A minibinder for a DUF2441 domain-containing protein

The starting design is a 63-residue minibinder that lays two helices against a mostly helical surface of its target, a DUF2441 domain-containing protein from Enterobacterales.

Target: MITLYTVDRIGFYSQNKNPGLINRRLNQPELDGYIDSLFPDGISPHGIRYFWSSQCDAMLSSLELHLEMHRRALNPEKPSRMTSIFCCQTLEEALIFRQHHGEPGHPIYEVVCDESKIHIGDMETLKHGGSVLILSHHISLYWSGEDLREFDPNHQPFYEVLVPLPVTIGRQVA

Starting design: MTKEERKIALVLAMSEAFKRLQRVQEKKDDGNGKDDEKYEKEIGRIKQEQLKLFKKVDKVNAE

Folding the sequences together gives this model.
């Protein structure tokens, strides 16, 4: 068991300390069946936003689809971003994440989880520059838990942790 | 081709589709609203291609 830190940017965890996977219907039987075949136990809020919602940025939803396809094809033992919440390994990293991607008022909570069920990946590998081959290689590094420091000494990794739902949210620490 | 080789080929095809989508999105952004309907149609076509590639991986995994 390890302690991780999550930034609650949408205000869910003050009222729900036991978030789980979400099962939602579109009332379109063929799409509902397809979603059930892909994620039989449901999806995370991240998955709703980037995989299911028609309101998501086309580049971001495309990147998320590519990541999930790559996982299913080559790293099926890793937890899906579509069924996980995102954490940082340390409070210092969560504070940095909040500064760059959140707001000062967004709370940070502890999450205690089984370290055998998580994935730690460098989110900085998910840049979409370069060639087709470079993009595919960077996504492969994400799923292998590697980064670009071997190839670029100026690369500054920022590791995120995928924690599969359901989880228990602990105390607020910032 | 082996099962793994087919999966790698599909992943590379997805990466190519992503790069084409990126180029269309950049043109749309540079147009500042001009021809948005044309670019949204092309974005939609590329996203449908990506979904087809995703479904093919599922089929290969099920073999």
């Amino acid at each position: 068991m390890i302690t991780l830190y999550t930034v609650d940017r949408i205000g869910f965890y003050s009222q729900n300390k036991n978030p789980g996977l979400i099962n939602r219907r579109l009332n379109q039987p063929e799409l509902d069946g397809y979603i059930d075949s892909l994620f039989p136990d449901g999806i995370s809020p991240h998955g709703i936003r980037y995989f299911w919602s028609s309101q998501c940025d086309a580049m971001l939803s495309s990147l998320e689809l590519h990541l999930e396809m790559h996982r299913r094809a080559l790293n099926p033992e890793k937890p899906s971003r579509m069924t996980s919440i995102f954490c940082c390994q340390t409070l210092e990293e969560a504070l940095i994440f909040r500064q760059h991607h959140g707001e000062p008022g967004h709370p940070i909570y502890e999450v205690v989880c089984d370290e055998s069920k998580i994935h730690i990946g460098d989110m900085e590998t998910l840049k979409h520059g370069g060639s087709v081959l470079i993009l595919s290689h960077h996504i492969s590094l994400y799923w292998s838990g590697e980064d670009l420091r071997e190839f670029d000494p100026n690369h500054q990794p920022f590791y995120e942790v995928l924690v599969p739902l359901p989880v228990t949210i602990g105390r607020q620490v910032a | 081709m082996t099962k793994e080789e087919r999966k790698i080929a599909l992943v590379l095809a997805m990466s190519e589709a992503f790069k084409r989508l990126q180029r269309v999105q950049e043109k749309k952004d540079d147009g500042n609203g001009k021809d948005d309907e044309k670019y949204e149609k092309e974005i939609g076509r590329i996203k449908q291609e990506q979904l087809k590639l995703f479904k093919k991986v599922d089929k290969v995994n099920a073999e």

On the binder's first helix, M14 rests against target L65, H66 and M69, while F18 sits among target M59, S62, L63, H128 and L135. On the second, F54 meets target L38, L65, E68, M69 and R72, and binder D58 forms a salt bridge with that arginine. All structures and binding effects here are computed, and would need confirming by experiment.

1. Would Q22E be expected to help or hurt the interaction with the target? Neither, really. Q22, on the binder's first helix, touches target M59 and hydrogen-bonds to the backbone of target H128. Glutamate keeps only the M59 contact. A new hydrogen bond from binder K47 to target S61 may offset the loss. Q22 stays.

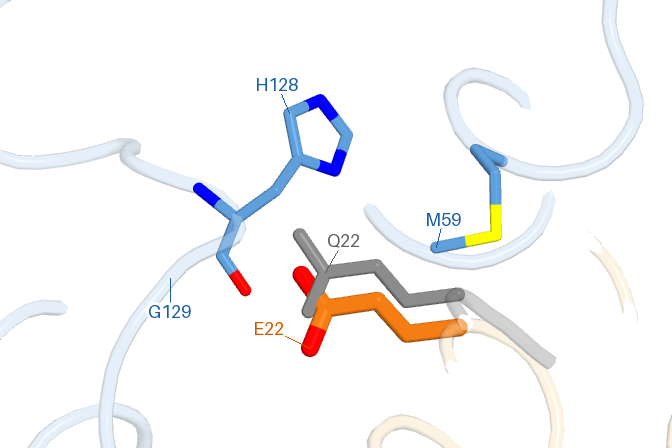
Q22E beside target M59, H128 and G129, with the old side chain gray, the new one orange and target residues blue. Each close-up shows one of several predicted models, with close polar atoms joined by dashes; the text counts only contacts that most of the models share.

2. Is predicted binding preserved, improved or reduced following F54L? Preserved. On the second helix, leucine loses target L65 but still reaches L38, E68, M69 and R72, and contacts appear elsewhere, including binder L10 with target M69. A smaller hydrophobic residue seems adequate, but brings no advantage, so F54 remains.

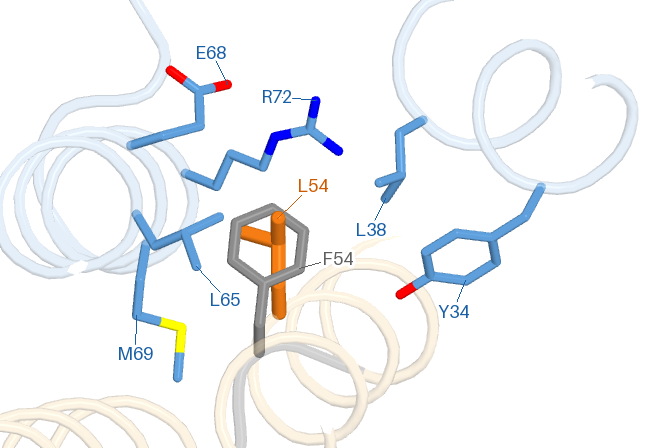
F54L among target Y34, L38, L65, E68, M69 and R72.

3. Does G44S make a better, worse or equivalent binder in the model? Equivalent. Neither glycine nor serine makes lasting contact with the target from this second-helix position, and the mutation is dropped.

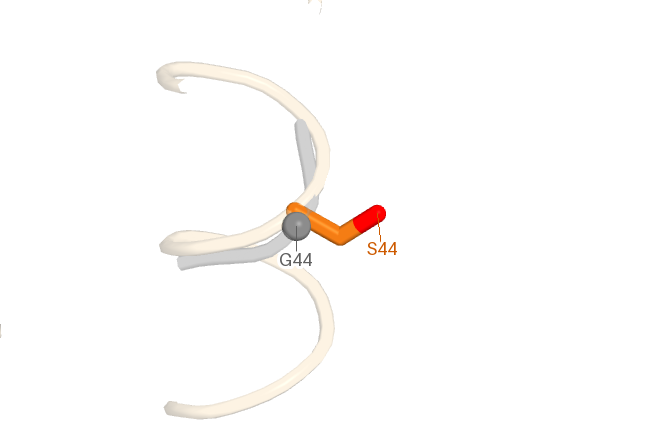
G44S, with no target residue near enough to draw.

4. Does E4R improve predicted binding, or is it a liability? It improves it. E4, early in the first helix, has no steady partner on the target. Arginine grazes target L74, and binder I8 now settles against the same leucine. The gain may come from covering more of this hydrophobic side chain, since no new salt bridge appears. E4R is carried forward.

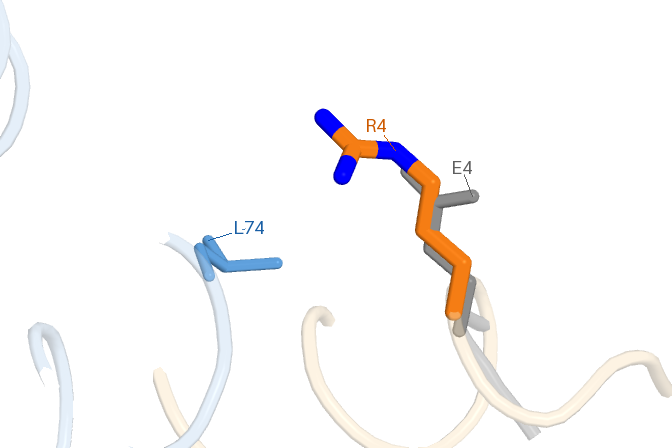
E4R beside target L74.

5. Is L21M predicted to render the binder less effective? No; about equally effective. L21, on the first helix, leans on target M59. Methionine, also hydrophobic, keeps that contact and adds target S62. Binder K19 and K47 gain hydrogen bonds too, yet these additions bring no clear benefit, and L21 stays.

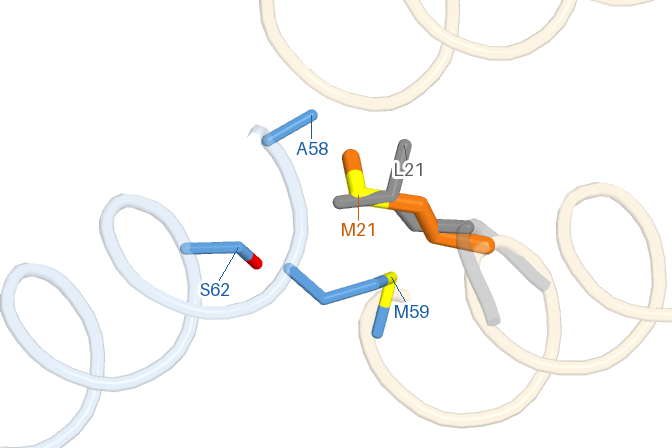
L21M with target A58, M59 and S62.

6. Might the L21R variant be expected to bind more poorly? Yes, poorer binding is expected. Arginine reaches target S62 but gives up target M59. Leucine and methionine both hold that contact, which suggests that a nonpolar partner for M59 suits this spot better than a charged one. L21R is discarded.

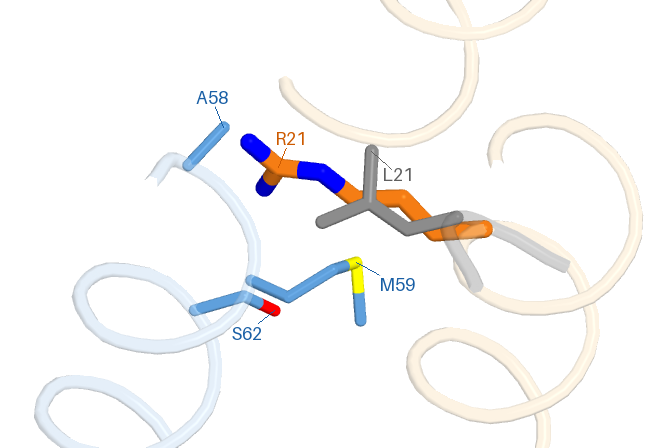
L21R with target A58, M59 and S62.

7. Would E16A/K47M help or hurt the modelled interaction? Help. On the first helix, alanine touches target V132 as glutamate did. On the second, lysine brushes target S61, and methionine lightly touches both A58 and S61. Removing charges near nonpolar target surface may be favorable, but the contacts change little and neither mutation can be credited alone. Both join E4R in the best design so far.

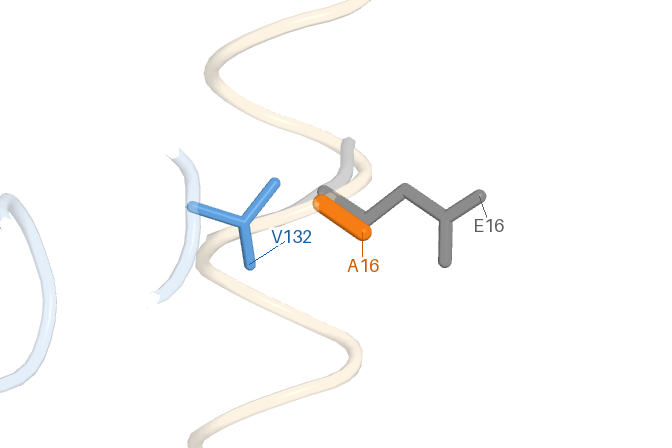
E16A beside target V132.

8. Is computed binding preserved, improved or reduced following Q25N/L53Q? Reduced. Asparagine at first-helix position 25 keeps the contact with target M59. On the second helix, L53 rests against target M69, which the polar glutamine hardly reaches. Lost hydrophobic packing is a plausible cause, although the two effects cannot be separated. Neither mutation is kept.

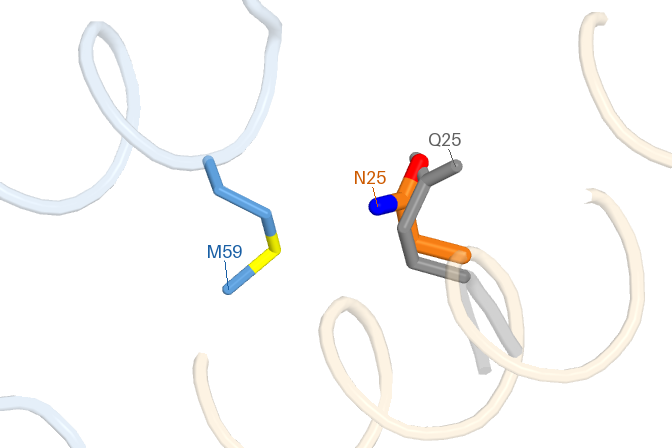
Q25N beside target M59.

9. With E4R/E16A/K47M in place, does G44S give a better, worse or equivalent predicted binder? Equivalent again. Position 44 still has no steady target contact with either residue, so glycine remains.

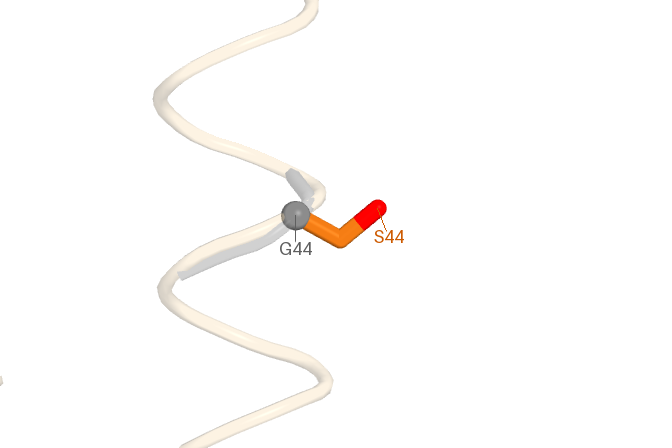
G44S, with no target residue close enough to show.

10. Is A16E/F18I expected to improve binding, or to be a liability? A liability. Both mutations lie on the first helix, where the restored glutamate still touches target V132. Isoleucine keeps target S62 and L135 and adds H66, but loses the ring's contacts with M59, L63 and H128. It probably fills this site less well, though the returning charge may also contribute. The pair is set aside.

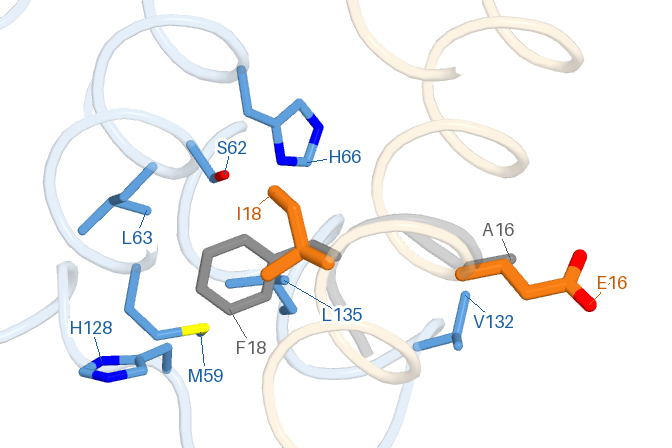
A16E/F18I with target M59, S62, L63, H66, H128, V132 and L135.

11. Does K19Q render the binder less effective in the model? No; about as effective. K19, on the first helix, hydrogen-bonds to the backbone of target loop residues H128 and G130 and touches S131 and V132. Glutamine keeps the G130 bond and the S131 contact, and meets target L135 in place of V132. Binder R4 also slips off target L74. A neutral hydrogen-bonding side chain appears sufficient, but K19 is retained.

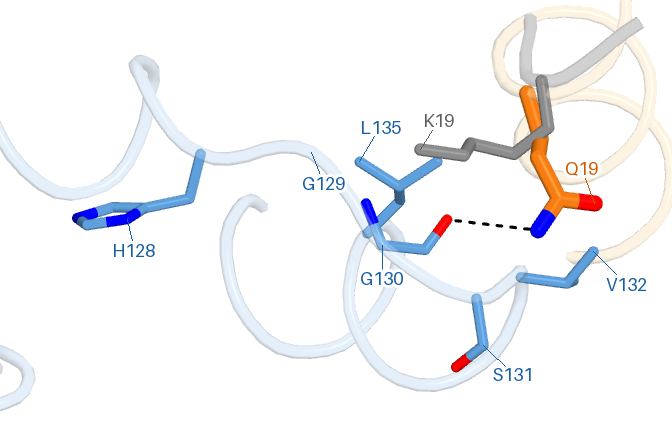
K19Q near target H128, G129, G130, S131, V132 and L135.

12. Might the F18A/F54S variant be expected to bind more poorly? Yes, far more poorly. Each helix loses a large aromatic side chain. Alanine only skims target S62, H66 and L135, and serine scarcely reaches target M69. Binder R4 and S15 lose packing too, and new contacts from binder L21 and L51 do not compensate. Uncovering two hydrophobic patches probably explains the drop, though each mutation's share is unknown. Both phenylalanines stay.

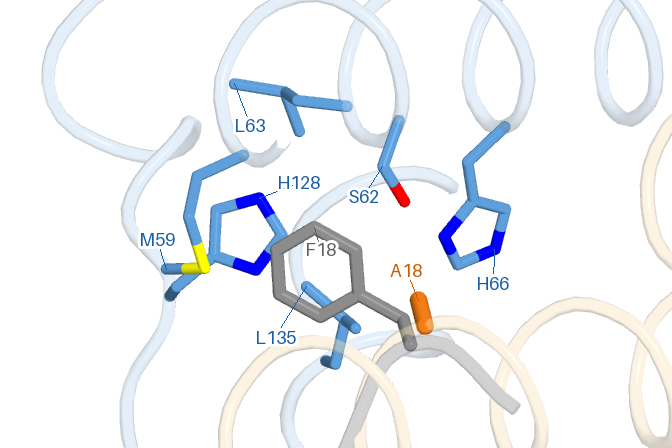
F18A among target M59, S62, L63, H66, H128 and L135.

13. Would S15N help or hurt the predicted interaction? Hurt, and badly. In the best design so far, S15 on the first helix hydrogen-bonds to target H66 and touches V132. Asparagine keeps both, adds a hydrogen bond to target S136 and presses against H66 and S136, while binder A16 loses target V132. These contacts do not explain so large a loss; the bigger side chain may crowd a tight spot. S15 remains.

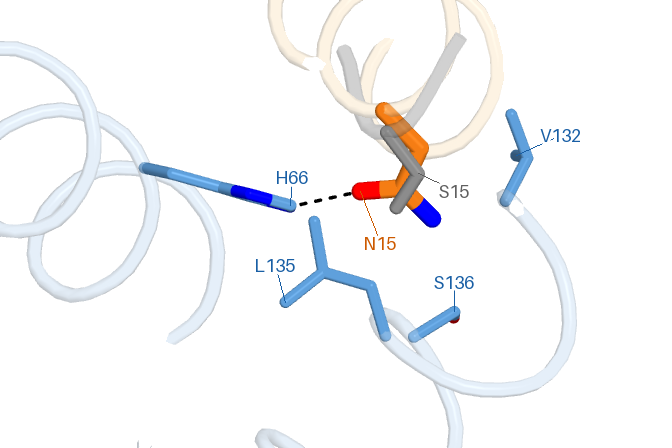
S15N with target H66, V132, L135 and S136.

14. Is modelled binding preserved, improved or reduced following F18Y? Preserved. Tyrosine keeps all of phenylalanine's packing partners and adds a hydrogen bond to target H128, while binder Q22 loses its bond to that residue's backbone. The exchange may cancel out, and either aromatic ring seems to fit. F18 is kept.

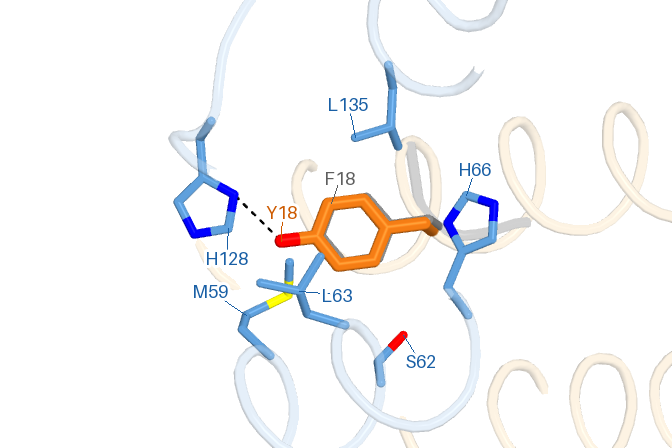
F18Y among target M59, S62, L63, H66, H128 and L135.

15. Is V11L predicted to give a better, worse or equivalent binder? A far better one. V11, on the first helix, touches only target H70. Leucine reaches farther and spans target M69, H70, A73 and L74, and fuller coverage of this largely nonpolar patch is the likely reason for the gain. Binder S15 also shifts its hydrogen bond from target H66 to the backbone of V132. V11L is carried forward.

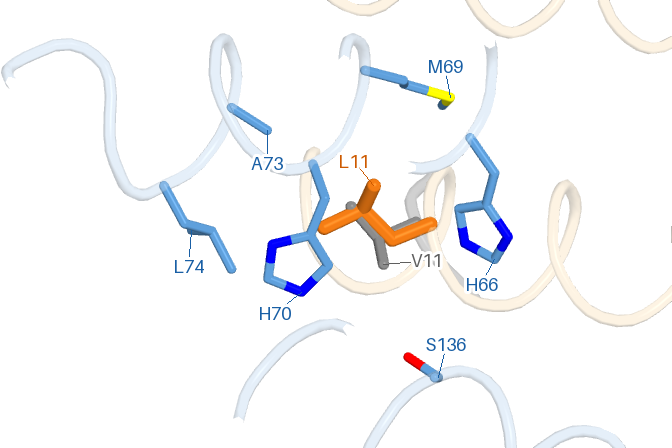
V11L with target H66, M69, H70, A73, L74 and S136.

16. Does D35N improve computed binding, or is it a liability? Neither; it's neutral. This binder loop position has no lasting target contact with or without its charge, and D35 stays.

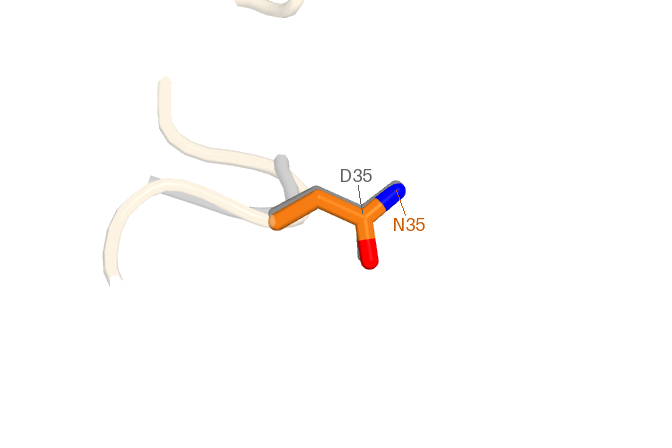
D35N, with no target residue near enough to draw.

The best design overall carries E4R/V11L/E16A/K47M. It is predicted to bind far better than the starting design, and its interface is modelled with confidence.

Final design: MTKRERKIALLLAMSAAFKRLQRVQEKKDDGNGKDDEKYEKEIGRIMQEQLKLFKKVDKVNAE

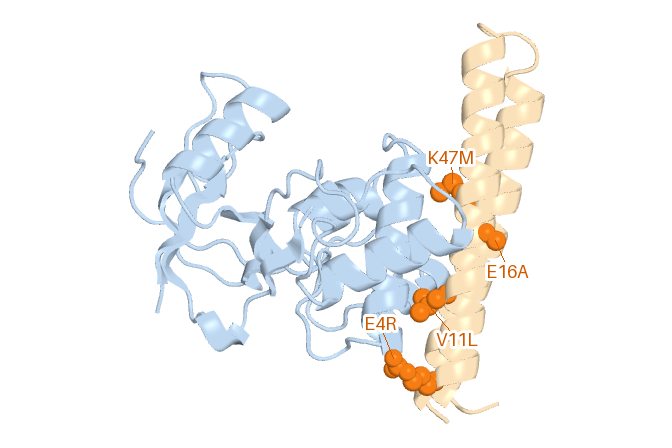
The final complex, with the target pale blue, the binder pale orange and the side chains that differ from the start as orange spheres.

The predictions favor a binder that covers the target's nonpolar helical surface with well-fitted hydrophobic side chains. That means leucine at binder position 11, phenylalanine or tyrosine at 18, leucine or methionine at 21, and phenylalanine or leucine at 54. Around this core, they favor arginine over glutamate at 4, and alanine at 16 together with methionine at 47.

Among the binder's polar positions, the small serine is preferred at 15, while 19 accepts lysine or glutamine and 22 accepts glutamine or glutamate. Binder M14 and V57 add packing, and K7, Q50, D58 and N61 add polar links, though no variant tests them.

The predictions argue against arginine at 21, asparagine at 15 and removing both aromatic rings, as well as the pairs Q25N/L53Q and A16E/F18I. The mutations at 35 and 44, which lack steady target contacts, make little difference, and extra hydrogen bonds alone are no sure route to better predicted binding.